# Redesigning a Minibinder for a Nitrospinota Carrier Domain

Our target was a carrier domain-containing protein from Nitrospinota.

Target sequence: MDIKNFLSRVEELLERDPGSLHAADRLDEIEEWDSLAVVGFLGMVDKHYHVTLDPEKVVNCQTVQNLSELVNTDPT

Starting minibinder: MKKIKKKLKELTKKFLKLMKELLKEGSLEGAITLRGAAIDVKEEFEEILEKVEDEEEKKKIKKYISHWEDLIEALENKIEEKENQ

In silico complex, binder last:
Amino acid sequence: MDIKNFLSRVEELLERDPGSLHAADRLDEIEEWDSLAVVGFLGMVDKHYHVTLDPEKVVNCQTVQNLSELVNTDPT
Amino acid sequence: MKKIKKKLKELTKKFLKLMKELLKEGSLEGAITLRGAAIDVKEEFEEILEKVEDEEEKKKIKKYISHWEDLIEALENKIEEKENQ
Repeated sequence: MDIKNFLSRVEELLERDPGSLHAADRLDEIEEWDSLAVVGFLGMVDKHYHVTLDPEKVVNCQTVQNLSELVNTDPT
Repeated sequence: MKKIKKKLKELTKKFLKLMKELLKEGSLEGAITLRGAAIDVKEEFEEILEKVEDEEEKKKIKKYISHWEDLIEALENKIEEKENQ
């Protein structure tokens, strides 16, 4: 899985400008990241990465990198 | 949009708590229950959309509804997996 592709999908989900998110960014500093975003993230990940994530693990993530690590539980 | 978004977040947080509980079971019945609950929340978002007149607010709510549709599809796929076991 390409981290640049993952960031692009999250940027699209949050309606942020391309290139505005970085792996080290803290989720609690991203205003757009809330419970509504979590629902979108769960659906996006299932659709594009075929992984069903535990919503508790998603909400407990601290950085964008942590989100990508959850998705990489089944790398190809 | 502030008051509307607060209500949408509250509905969403309630659903996410239910999803956490039922995913631990991993059962077919749990997945069916989650699908029904997700549809109920989507319908509440649709009812709120009908009351909103501002076009920017409508656009945001329609996008949230599309996210619920994606999650519902994911749950339908999960149900099909369990029915084939």

Every structure and binding outcome you'll meet here was predicted by computer, and none was measured.

## Met19 to Tyr and Ala74 to His

Against the target, this variant was predicted to perform far worse than the starting design. In the binder's first helix, Met19 had touched the target's Leu42 and Pro55, while the stiffer tyrosine kept only Pro55. In its third helix, His74 added a hydrogen bond to the target's Asp46. Either ring may have fitted poorly, and neither was kept.

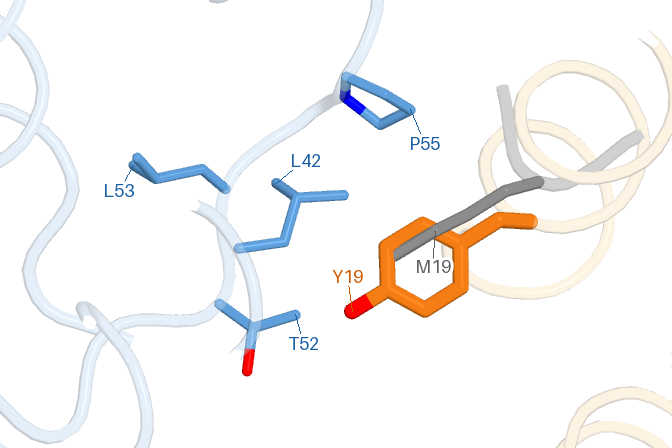
Met19 to Tyr near the target's Leu42 and Pro55, with the old side chain gray, the new one orange and target residues blue. Dashes in these pictures mark polar contacts in a single prediction; the text goes by what most predictions agree on, which may be fewer bonds.

## Lys5 to Tyr and Tyr64 to Phe

The predicted affinity class for this pair was compromised. Lys5, in the first helix, had formed a salt bridge with the target's Asp34 and leaned on its Leu36; the uncharged tyrosine found no steady partner. Phe64 still met Leu36, as Tyr64 had. I'd suspect position 5, though the pair can't prove it. The starting design stayed.

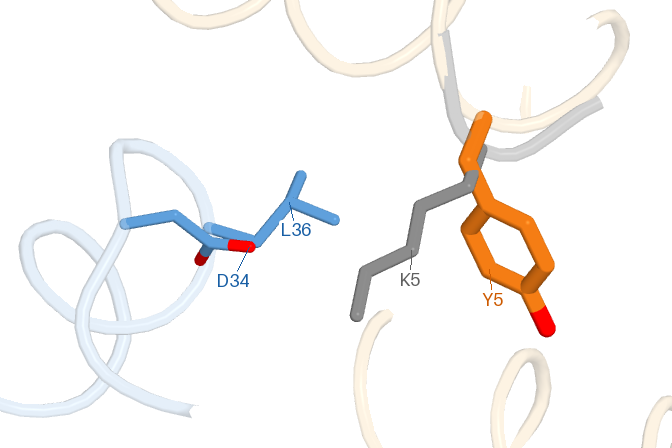
Lys5 to Tyr beside the target's Asp34 and Leu36.

## Lys78 to Leu

Introduced into this binder, Lys78 to Leu was a predicted improvement for binding. Oddly, this third-helix lysine had touched the target's Thr52, and leucine made no lasting contact. Next door, however, the binder's Asn77 gained a hydrogen bond to the target's Asp46, so the benefit may have been indirect. This became the best design so far.

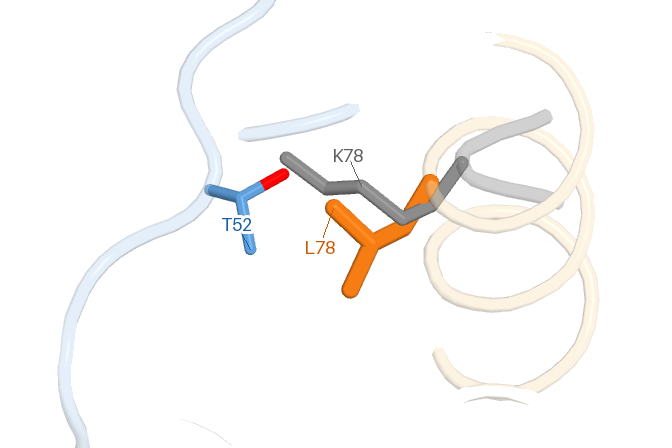
Lys78 to Leu near the target's Thr52.

## Thr12 to Asn and Leu23 to Ser

If I had to sum up the prediction for this pair, it'd be much worse. Asn12 kept threonine's contacts with the target's Ser35 and Leu36, and added hydrogen bonds to Ser35. Further along the first helix, Leu23 had grazed the target's Leu53, Asp54 and Pro55, while serine grazed only Pro55. Both replacements removed nonpolar surface and favor helices less, which perhaps outweighed the new bonds. We kept neither.

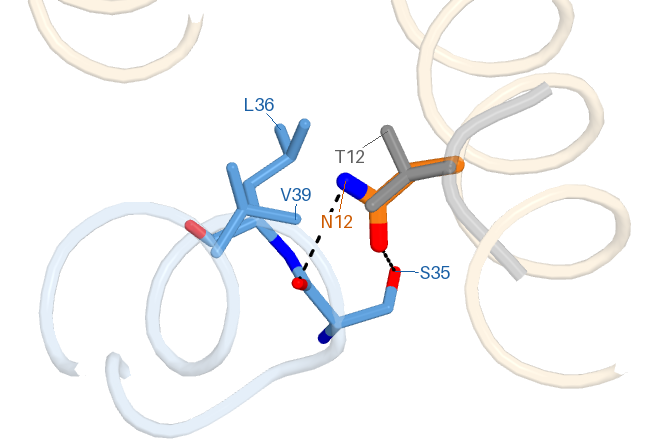
Thr12 to Asn beside the target's Ser35, Leu36 and Val39.

## Leu23 to Met and Ala74 to Met

This variant was predicted to outperform the best design so far. Met23 settled onto the target's Pro55, which leucine had only brushed. Ala74 had reached just the target's Asp46, whereas Met74 also reached Leu42 and Thr52. Long, flexible, nonpolar side chains plausibly filled spare room, although we can't divide the credit. Both were carried forward.

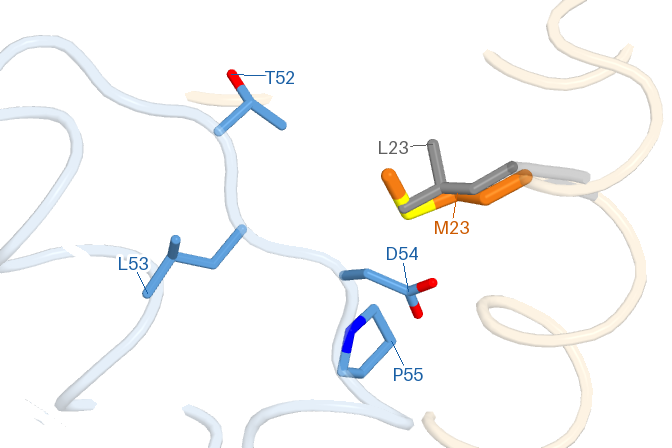
Leu23 to Met near the target's Thr52, Leu53, Asp54 and Pro55.

## Met19 to Ala

For this replacement, the computed affinity class was essentially unaltered. Alanine gave up methionine's contact with the target's Leu42 but still touched Pro55. With the binder's Met74 and Leu71 also covering Leu42, a long side chain here may have been dispensable. Nothing was gained, so Met19 stayed.

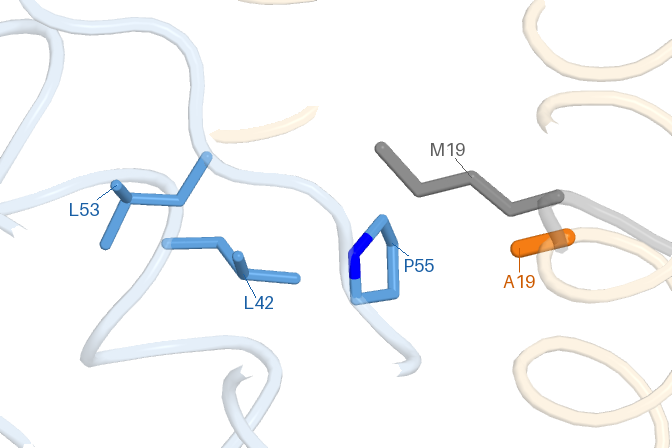
Met19 to Ala near the target's Leu42, Leu53 and Pro55.

## Met74 to His

Histidine here was a large predicted setback for binding. Of methionine's partners on the target, it kept Thr52 and lost Leu42 and Asp46. The binder's Met19 also let go of Leu42. A shorter, polar ring seemed a poor substitute for a flexible chain that could reach that leucine, and Met74 remained.

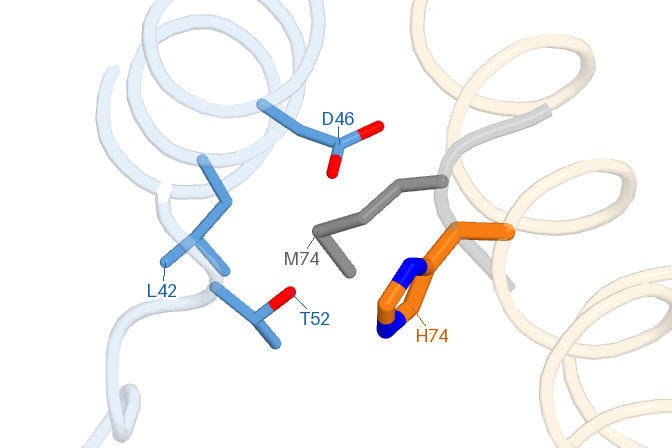
Met74 to His beside the target's Leu42, Asp46 and Thr52.

## Lys5 to Asn and Trp68 to Gln

In a word, the prediction here was worse. Asn5 lost lysine's hold on the target's Asp34 and Leu36. In the third helix, Gln68 only skimmed the target's Val39, where tryptophan had rested. Losing either the charge or the broad nonpolar ring could explain the result, and both replacements were dropped.

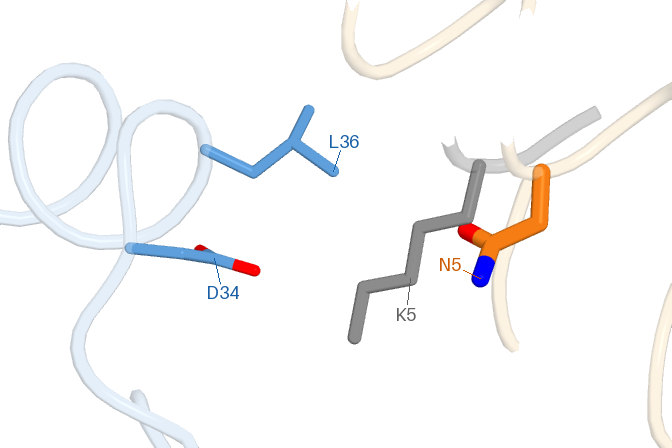
Lys5 to Asn near the target's Asp34 and Leu36.

## Leu8 to Ala and Leu71 to Ile

Against the target, this variant was expected to do far worse than the best design so far. Yet Ala8 still touched the target's Leu36, and Ile71 still touched its Val39 and Leu42. Elsewhere, the binder's Lys5 and Met23 lost their contacts. A smaller side chain at 8 or different branching at 71 may have shifted the helices, but the local contacts didn't explain it. Both leucines stayed.

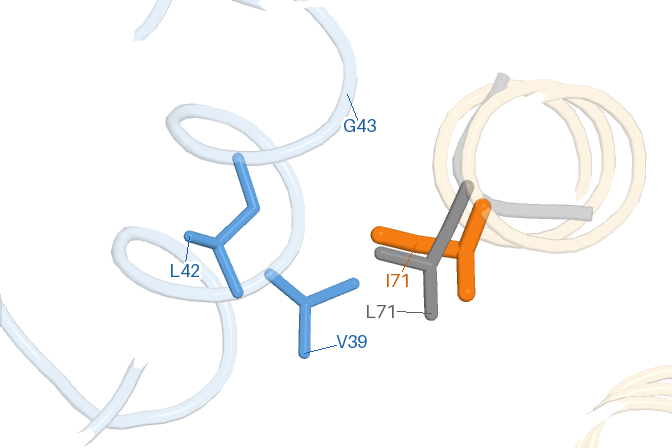
Leu71 to Ile beside the target's Val39, Leu42 and Gly43.

## Phe45 to Tyr and Asp70 to Gly

This pair's predicted affinity class was severely compromised. Phe45, in the binder's second helix, had pressed against the target's Leu36, and Asp70, in the third, against its Gly43. Both contacts became faint. The added hydroxyl may have suited a nonpolar spot badly, and glycine tends to loosen a helix. Neither went forward.

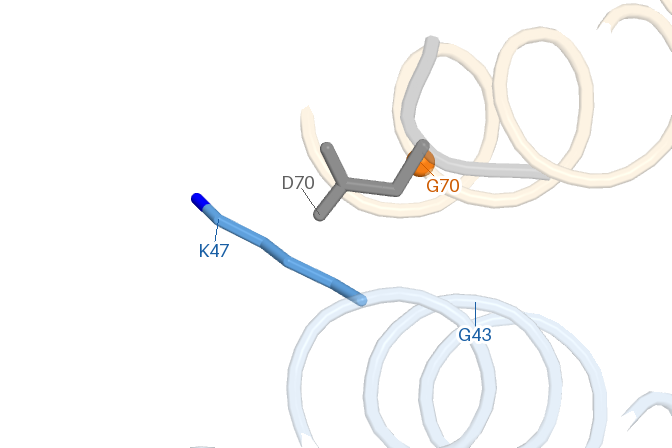
Asp70 to Gly near the target's Gly43 and Lys47.

## Met74 to Lys

In this binder, Met74 to Lys was modelled as a major setback for binding. Lysine formed a salt bridge with the target's Asp46 and a hydrogen bond with its Thr52, which sounds attractive. But, like histidine, it lost Leu42, and so did the binder's Met19. I'd infer that covering this leucine mattered more than pairing with its polar neighbors. We kept Met74.

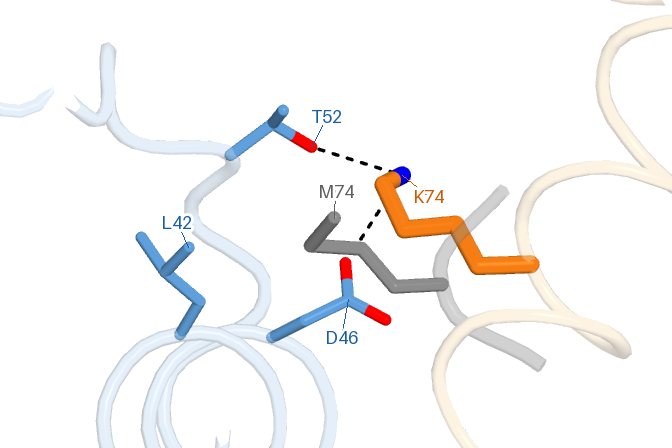
Met74 to Lys beside the target's Leu42, Asp46 and Thr52.

## Lys13 to Asp and Lys20 to Ile

My one-word summary of this prediction would be better. Both positions lay in the first helix. Asp13 turned a simple contact with the target's Ser35 into a hydrogen bond. Ile20 gave up lysine's salt bridge with the target's Glu56 but lay against both Glu56 and Pro55, while the binder's Lys24 took over the bridge. Either replacement could have helped, even though the binder's Lys5 lost its own bridge. Both joined the best design so far.

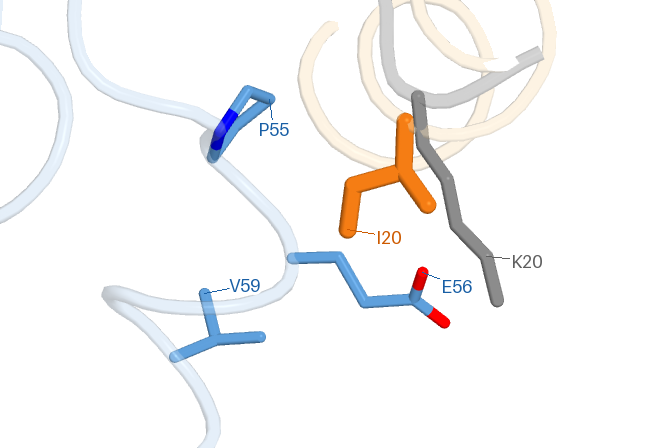
Lys20 to Ile near the target's Pro55, Glu56 and Val59.

## Met19 to Trp and His67 to Leu

This variant's predicted performance fell far below that of the best design so far. Trp19 added the target's Val39 to methionine's partners, and Leu67, in the third helix, met the target's Leu13 and Gly40 just as histidine had. However, the binder's Lys5 and Lys9 slipped off the target's Leu36. The bulky ring may have displaced the first helix, though Leu67 can't be cleared. We kept neither.

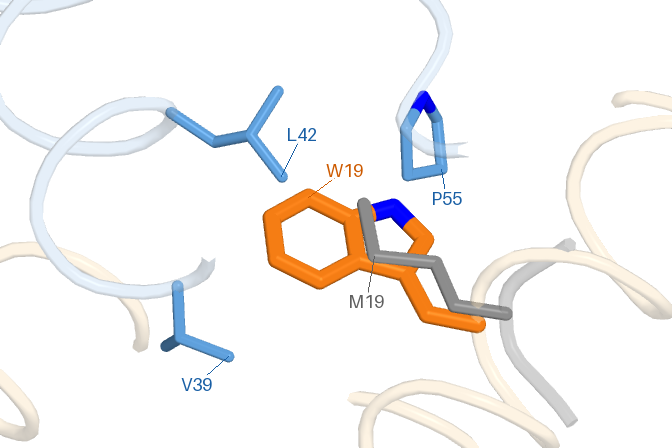
Met19 to Trp beside the target's Val39, Leu42 and Pro55.

## Asp13 to Thr

The predicted affinity class for Asp13 to Thr was about unaltered. Threonine preserved the hydrogen bond to the target's Ser35, and the backbone of the binder's Lys9 added another. That suggested a small polar side chain was enough here, with no need for negative charge. Asp13 stayed.

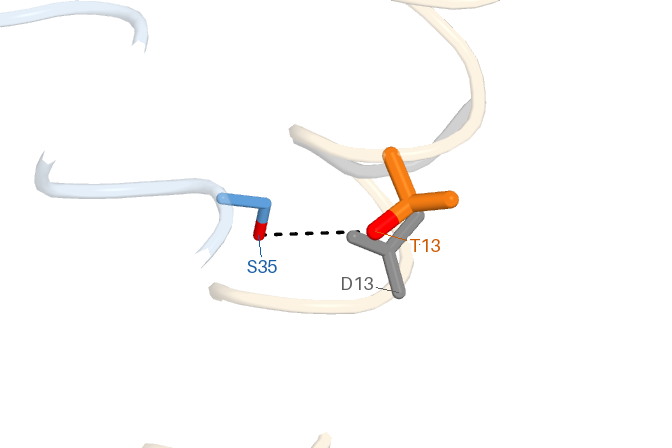
Asp13 to Thr beside the target's Ser35.

## Tyr64 to Lys

Introduced into the third helix, lysine was predicted to be a neutral change for binding. It touched the target's Leu36 as tyrosine had, presumably through its hydrocarbon stem. The binder's Lys9 lost its salt bridge to the target's Asp34, while its Leu16 and Ile20 picked up the target's Val59, perhaps balancing things out. Tyr64 was retained.

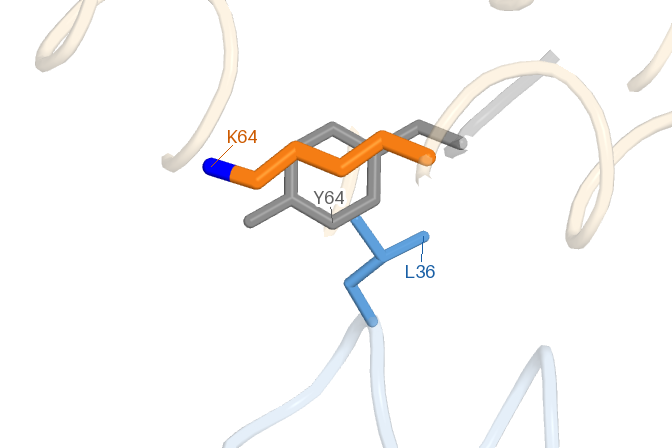
Tyr64 to Lys beside the target's Leu36.

## Lys9 to Ser and Leu71 to Gln

Summed up briefly, the computed outcome was much worse. Lys9 had bridged to the target's Asp34 and lain along its Leu36; serine merely brushed its Ser35. Gln71 kept the target's Val39 but lost Leu42. With a charge pair and nonpolar cover removed together, this variant alone couldn't assign the blame. It was set aside.

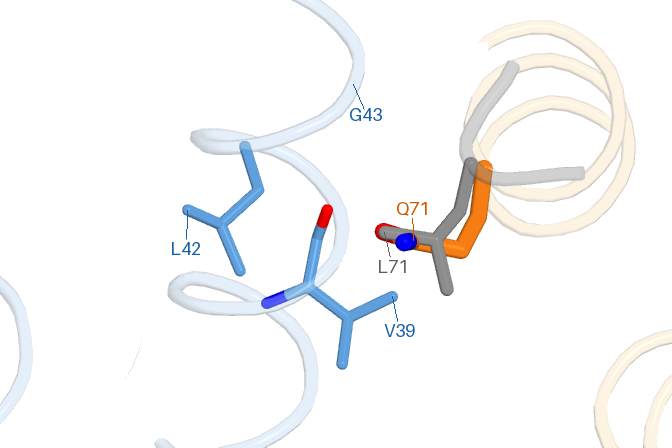
Leu71 to Gln, made alongside Lys9 to Ser, near the target's Val39, Leu42 and Gly43.

## Trp68 to Val

Against the target, the valine variant was predicted to fare far worse than the best design so far. Tryptophan had rested on the target's Val39, but valine made no steady contact, and the binder's Thr12 lost Val39 too. Together with the earlier glutamine, this suggested that position 68 needed size, since being nonpolar wasn't enough. Trp68 stayed.

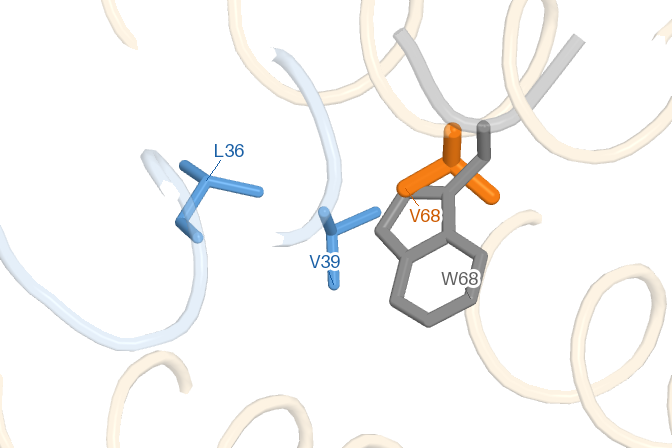
Trp68 to Val near the target's Leu36 and Val39.

## Met19 to Ala and Lys63 to Arg

The modelled affinity class for this pair was roughly unaltered. Ala19 lost the target's Leu42 and only grazed Pro55. In the third helix, Arg63 kept lysine's salt bridge with the target's loop residue Glu15 but lost a hydrogen bond to the backbone of its Glu12. Either positive side chain apparently served. Neither replacement was adopted.

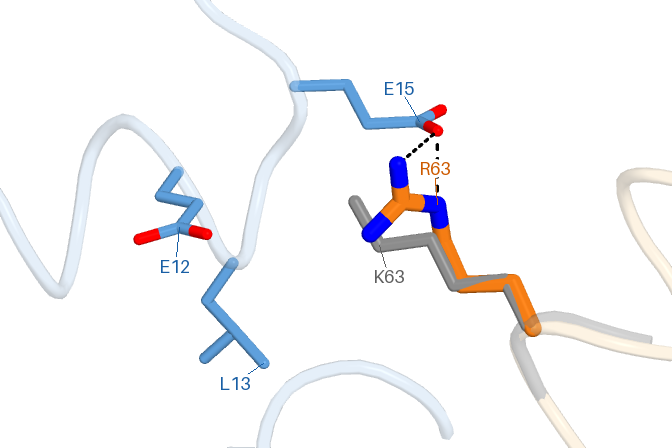
Lys63 to Arg near the target's Glu12, Leu13 and Glu15.

## Leu71 to Gln

On its own, Leu71 to Gln was a large predicted setback for binding. Glutamine again held the target's Val39 and lost Leu42, and the binder's Leu16 came away from Val39. So this replacement could do the damage without Ser9, probably by putting a polar amide against a nonpolar patch. Leu71 remained.

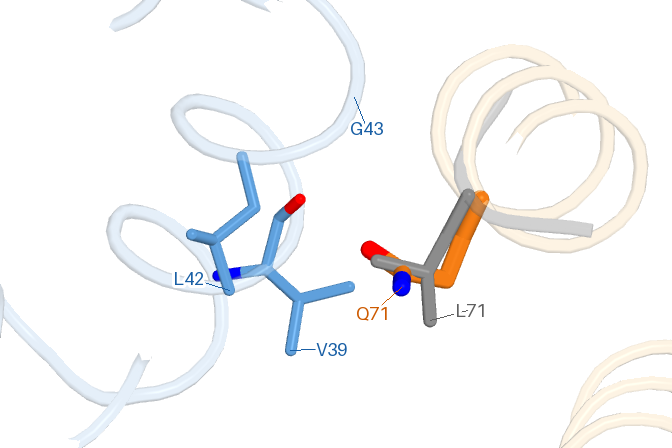
Leu71 to Gln beside the target's Val39, Leu42 and Gly43.

## The overall best design

The best design carried Lys13 to Asp, Lys20 to Ile, Leu23 to Met, Ala74 to Met and Lys78 to Leu. It was predicted to bind far better than the start, with a confidently modelled interface.

Final sequence: MKKIKKKLKELTDKFLKLMIELMKEGSLEGAITLRGAAIDVKEEFEEILEKVEDEEEKKKIKKYISHWEDLIEMLENLIEEKENQ

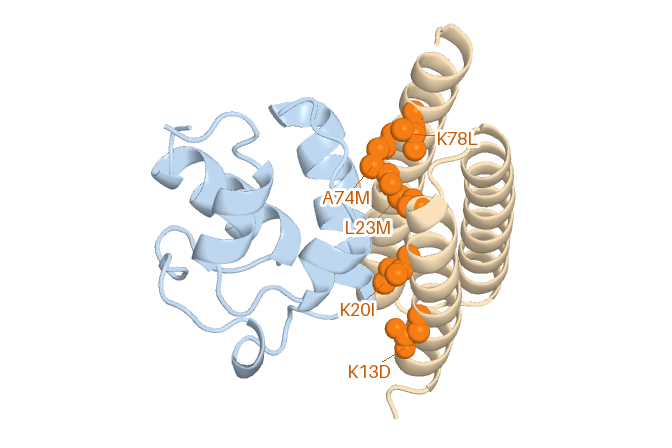
The final complex, with the target pale blue, the binder pale orange and the side chains that differ from the start as orange spheres.

## What this target wants from a binder

Above all, the predictions favored nonpolar cover for the target's Leu36, Val39, Leu42 and Pro55. The clearest preferences were in the binder's third helix: a large ring at 68, leucine at 71 and methionine at 74. In the first helix, Thr12 and Leu16 lay over the target's Ser35 and Val39, and Ile20 and Met23 covered its Pro55, though those two each arrived with another replacement.

Around that center, the favored design paired the binder's Lys9, Lys24, Lys63 and Asp70 with the target's Asp34, Glu56, Glu15 and Lys47, respectively. Aspartate or threonine at binder position 13 bonded to the target's Ser35, and leucine at 78 left the binder's Asn77 bonded to the target's Asp46. There was some freedom, since position 19 accepted alanine, 63 arginine and 64 lysine.

The predictions argued against shrinking Trp68 or putting polar side chains at 71 or 74 and, less certainly, against bulky rings at 19. New hydrogen bonds and salt bridges were not predicted to pay when the target's Leu42 lost cover in exchange.